A protein surface that mixes charged side chains, exposed backbone and small nonpolar patches poses a problem of compensation: each polar group that a binder strips of water needs a new partner, and the nonpolar parts must fit together as well. Here the surface belongs to an aspartic peptidase domain-containing protein from Rhizophagus, and the binder is a helical miniprotein of 78 residues. All structures and binding outcomes are computed, and none has been measured.

Target sequence: MVFVNCVVEENIPIKASIDTSADVNCISQKHISELGVSYHDENNSIKTLDASYSTLGKVNLHISFNDGKKHKSTPGEFIVVGPDWPEPELILGGPWFQESGATLDIRNSKLLLDNNFAIPFKEVKYEPNAK

Starting binder: QKKYSEKEDKKVLEKAEEFKDELIEWYEKGGSDDEFYKLHKRVMTYFRKNKGMSEETRKVFDLLRNLMIKLEKLKKRQ

Co-folded model of the target and the binder:
């Protein structure tokens, strides 16, 4: 599992999981509550390898990055997941990649947001949550 | 127990209008990305400090936040 450091709504520093194959972007309700923003209340479900999980709604958020010299912010639509969600608390999925135009430089372990804007991977996990 | 002060809530609404005016000015002048992110941070920081606002005032803040997203996207298309 690949992570990058980012900031949600210019306020909450967090590690985002990078998953280009995910059909949705996800964020934990915990962070939405901390931000104090509202979300569109739609009860749906998300199917994982282990189970189906209820979702609470949708929210538009900015996810921003700093490479030590420049700041870049990207908007996206995120599915709000409950506090019992066992996956990473913030997932940047396929929809985020399509909207942002971001790409992965696997050879150099970087997330590319622009020709001259790259964010290093922070962590690679191979041990999934055994819940 | 009362969840918000009406006097403080009005101040939050007035501040939201001020932020909206700054945002519109930024958009109209073709402002920089750096100016946008600093404004965005000021908006979110203010909002988090005033968590006791009414639901109606929270909706105004949500509209402001969504307007920020919309105008940023429109600027990128130009």

The binder's second helix lies along target E9, E10, N11 and the stretch from E34 to G36. Its third helix runs past target G36 to S38 and on to N60, H62, P75 and E99. Each step mutates the working design, the best so far, and is compared with it.

The first step combines R65N, I69V and E72W, which together are predicted to be detrimental to binding. On the third helix, R65 forms a salt bridge with target E9, I69 rests against target N60 and H62, and E72 hydrogen-bonds to that histidine. The variant has no reliable pose, and the blame cannot be divided.

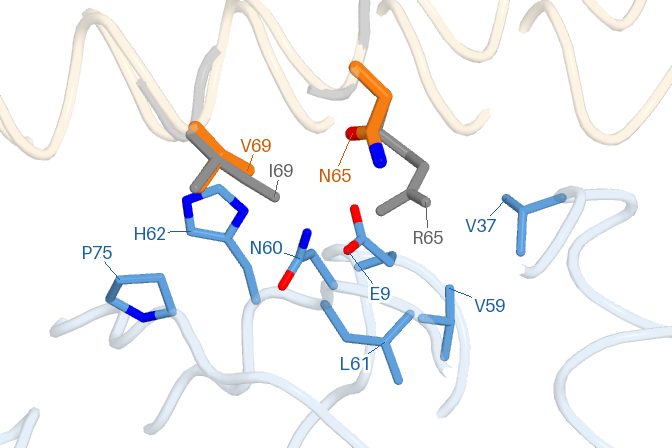
R65N and I69V, overlaid on the earlier pose near target E9, N60 and H62, with old side chains gray, new ones orange and target residues blue. Here and below, any dashes link polar atoms that lie close in one sampled model; some don't hold up in repeat predictions, and the text doesn't count them.

For R58N, the verdict is likely no change in binding. Asparagine gives up the arginine's hydrogen bond to the target G36 backbone, and binder D62 loses some contact with target S38. These interactions appear dispensable, but with nothing gained, R58 stays.

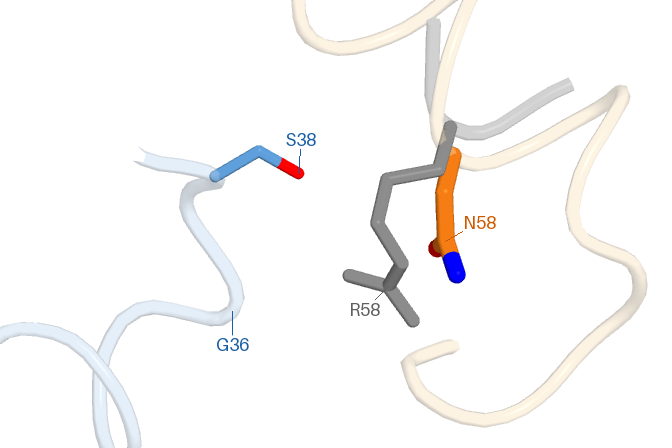
R58N beside target G36 and S38.

With H40V, we would expect weaker binding than the working design's. This second-helix histidine hydrogen-bonds to target E9 and lies against target E10 and H62. Valine is shorter and cannot donate a side-chain hydrogen bond, which may explain why no dependable pose emerges.

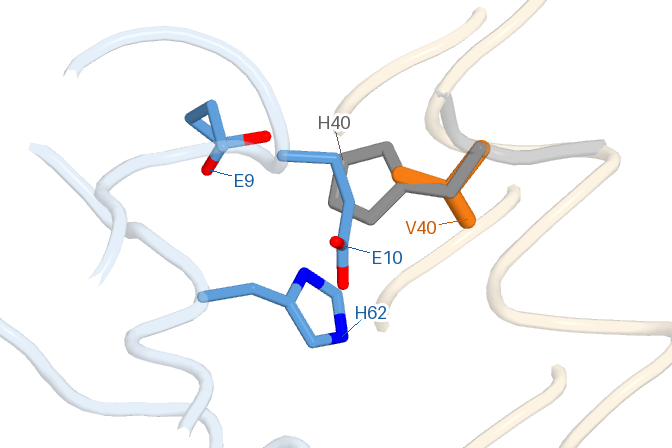
H40V overlaid on the earlier pose, with target E9, E10 and H62.

Where M44Y, R48K and E72S are made together, predicted affinity slips. M44 nestles against target E9 and N11, R48 engages target N11 and E34, and E72 bonds to target H62. Added bulk, a lost guanidinium or shortened reach could each be responsible, and the pose is too uncertain to say more.

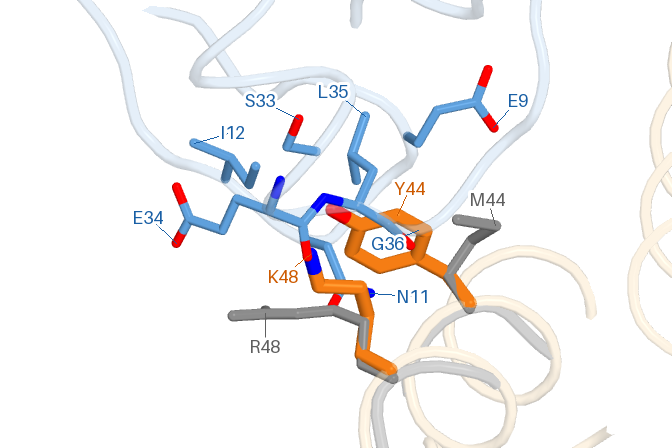
M44Y and R48K overlaid on the earlier pose, with target E9, N11 and E34.

In the modelled complex, the variant carrying F47Y and E72D binds less favorably. Tyrosine adds a hydroxyl to a ring that meets target G36, while aspartate shortens the side chain reaching for target H62. No trustworthy pose results. Every replacement of E72 has had company, so its own importance remains unsettled.

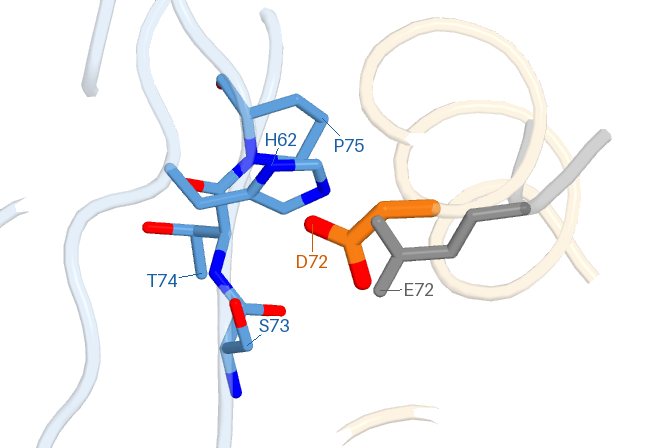
E72D overlaid on the earlier pose, near target H62, S73 and P75.

I69M is predicted to benefit binding. Methionine keeps the isoleucine's contacts with target N60 and H62 and adds L61, plausibly because its unbranched chain can follow the strand's surface. The mutation enters the working design.

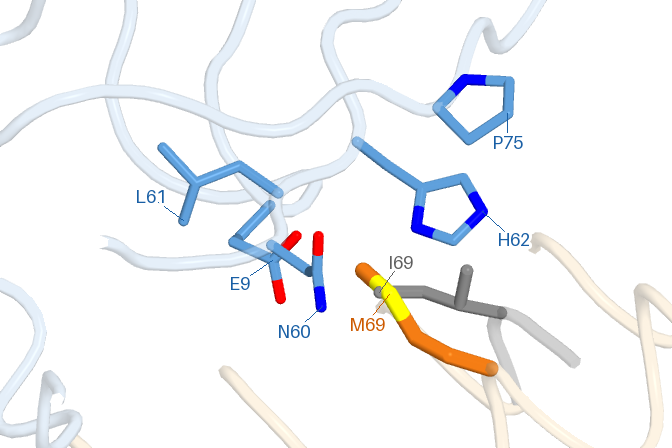
I69M with target N60, L61 and H62.

R65F likely means much worse binding, and it leaves no credible pose. Arginine pairs with target E9, leans on target V37 and hydrogen-bonds to the target N60 backbone. Phenylalanine could supply only the nonpolar contact, so the two polar interactions probably matter greatly.

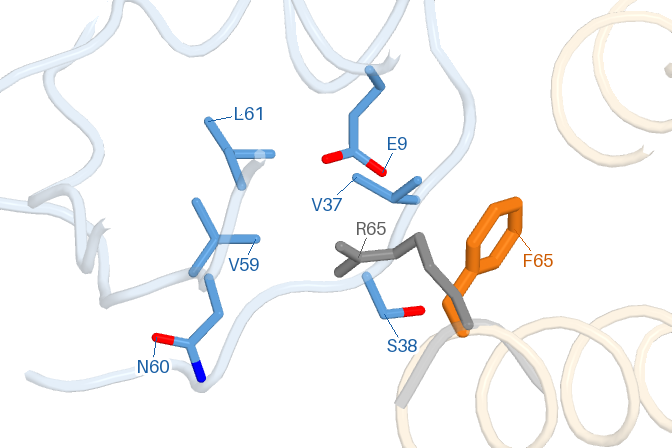
R65F overlaid on the earlier pose, with target E9, V37 and N60.

We would expect the F47V variant to bind more strongly. In the current working design, F47 no longer touches the target consistently, whereas valine settles against target G36. Binder R48 and K51 gain contact with target E34, and K51 with G36, although binder M69 loses target L61. A smaller side chain may let the helix approach more closely. V47 is kept.

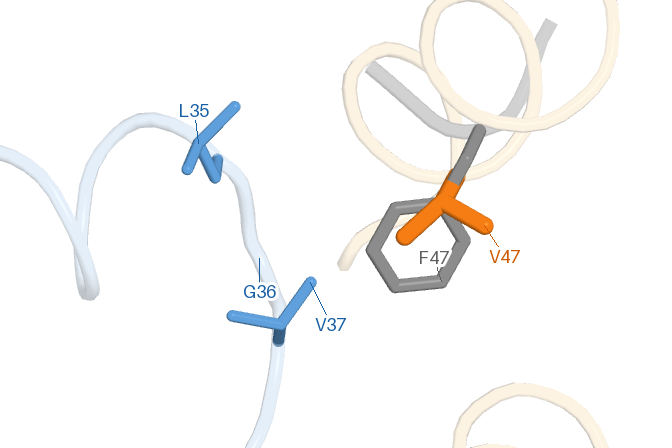
F47V with target L35, G36 and V37.

With F36R, computed affinity falls sharply. This second-helix phenylalanine only grazes target H62, and the variant has no reliable pose. So light a contact does not explain so large a loss.

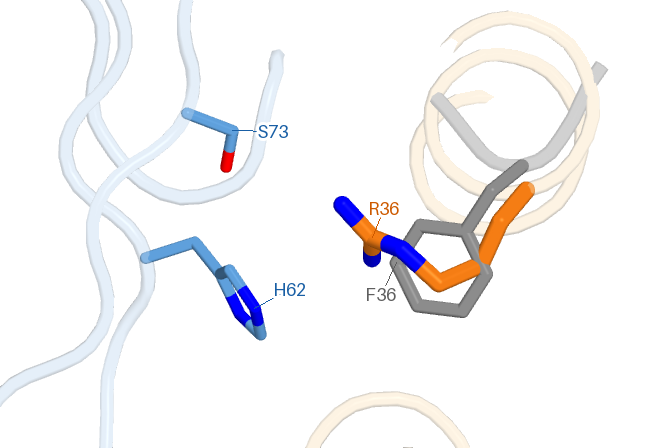
F36R overlaid on the earlier pose, with target H62 and S73.

The variant pairing E55D with M69I binds more favorably in the model, and both mutations are carried forward. Neither acid at binder position 55 holds a steady target contact. The restored isoleucine touches target N60, H62 and P75, just as methionine now does, while binder N66 gains a hydrogen bond to N60. Neither mutation can be credited alone, and methionine's earlier advantage may depend on its surroundings.

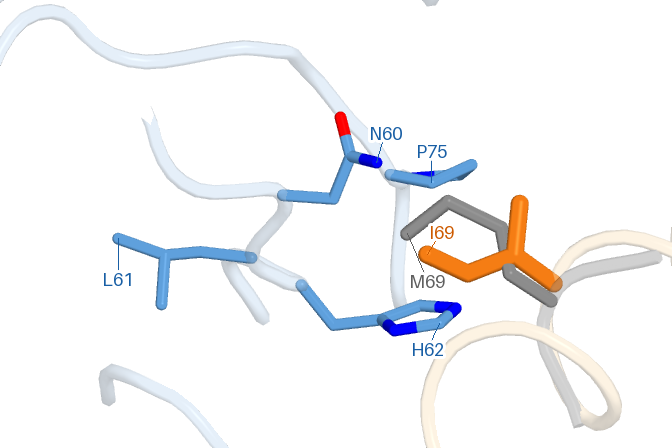
M69I with target N60, H62 and P75.

K51W is predicted to be severely detrimental. From the loop after the second helix, lysine hydrogen-bonds to the target E34 backbone and touches target G36. A flexible cation suits this acidic end of a target helix, and a rigid, neutral indole is presumably a poor substitute. The variant's placement is uncertain.

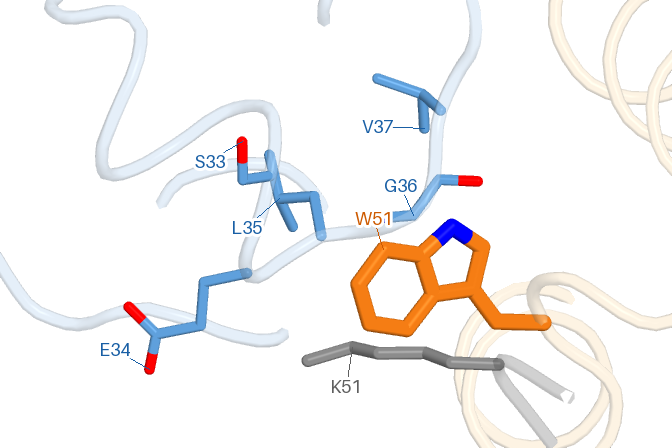
K51W near target S33, E34 and G36.

For I69H, the outlook is likely worse binding. Histidine retains target H62 and P75 but loses N60. The hydrogen bond from binder N66 to N60 also disappears, as does the salt bridge from binder K73 to target E99. A flat, polar ring seems to fit here less well than an aliphatic chain.

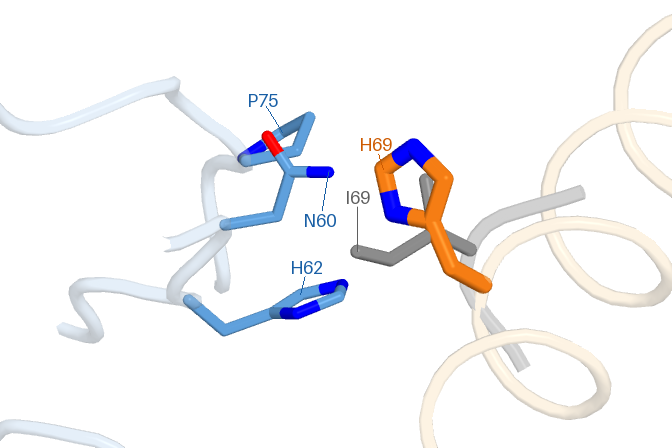
I69H with target N60, H62 and P75.

K73R should give binding on par with the working design's. Either cation forms the salt bridge from the third helix to target E99, suggesting that they are interchangeable here. The lysine remains.

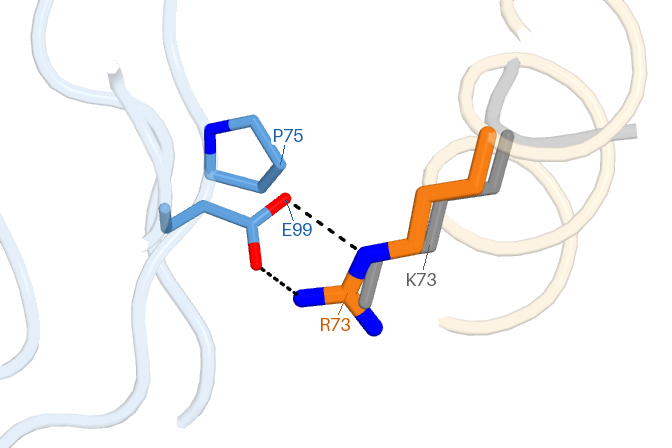
K73R with target P75 and E99.

Where E14K is made, predicted affinity is preserved. This first-helix position has no steady target contact with either charge, although at target S38 binder R58 gains contact and binder D62 loses some. The mutation is not kept.

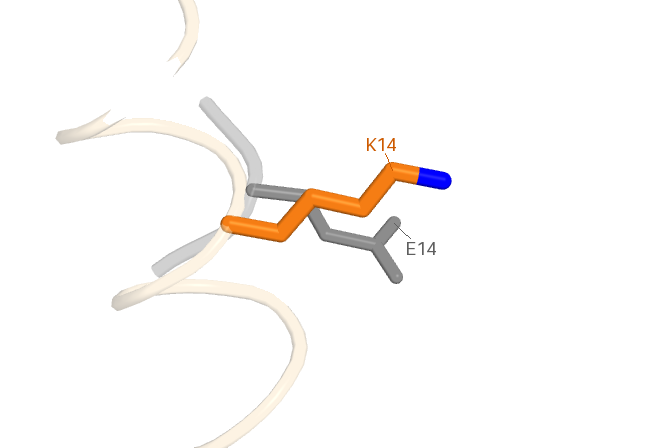
E14K, with no target residue close enough to draw.

In the model, V60A binds about as favorably as the working design. Neither side chain at this third-helix position engages the target consistently. Binder N66 loses its hydrogen bond to target N60 at no evident cost, and V60 stays.

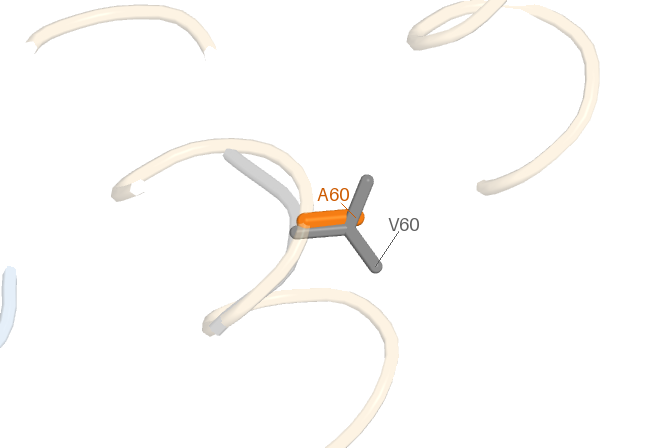
V60A, with no target residue near enough to show.

F36R, V60A and K73R together are predicted to be beneficial, and all three are adopted. R36 brushes target H62 and S73, A60 makes no steady target contact, and R73 keeps the bridge to target E99. Binder Y37 and K51 gain hydrogen bonds to the backbone of target H71 and S33, respectively, while binder R48 loses one to the N11 backbone. Singly, two of these mutations appear neutral and F36R, in an earlier design, very harmful. The contacts do not explain the reversal, and the gain belongs to the combination.

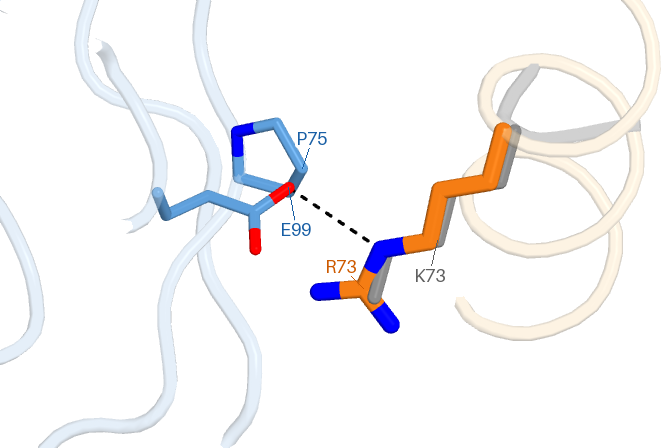
The K73R mutation with target P75 and E99.

This is the best design overall, with a confidently modelled interface and far better predicted binding than the start. It differs from the start by F36R, F47V, E55D, V60A and K73R.

Final binder: QKKYSEKEDKKVLEKAEEFKDELIEWYEKGGSDDERYKLHKRVMTYVRKNKGMSDETRKAFDLLRNLMIKLERLKKRQ

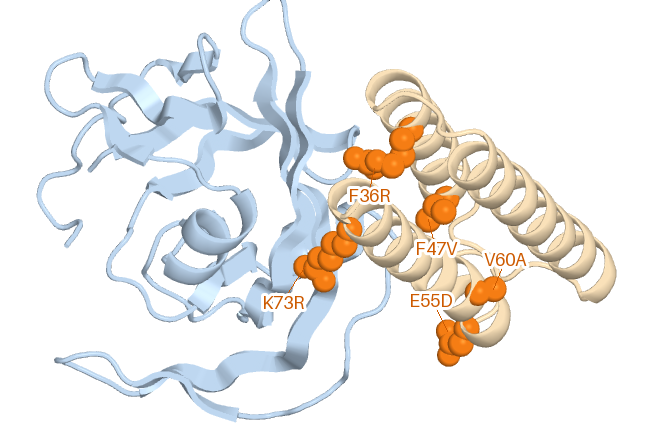
The final complex, with the target pale blue, the binder pale orange and side chains that differ from the start as orange spheres.

The predictions favor a binder that answers this target's acids and exposed backbone with cations and hydrogen-bond donors. The clearest cases are binder R65 and H40 at target E9, and binder K51 at the backbone of target S33 and E34. Binder position 73 accepts lysine or arginine opposite target E99. Binder Y37, M44, R48 and E72 complete the modelled interface, though none is tested alone, while the bond from binder R58 appears optional.

Nonpolar contacts are favored at modest size: valine at binder position 47 against target G36, and isoleucine or methionine at 69 over target N60 and H62. The predictions argue against phenylalanine at 65, tryptophan at 51, valine at 40 and histidine at 69, and they support arginine at 36 only in the combination described.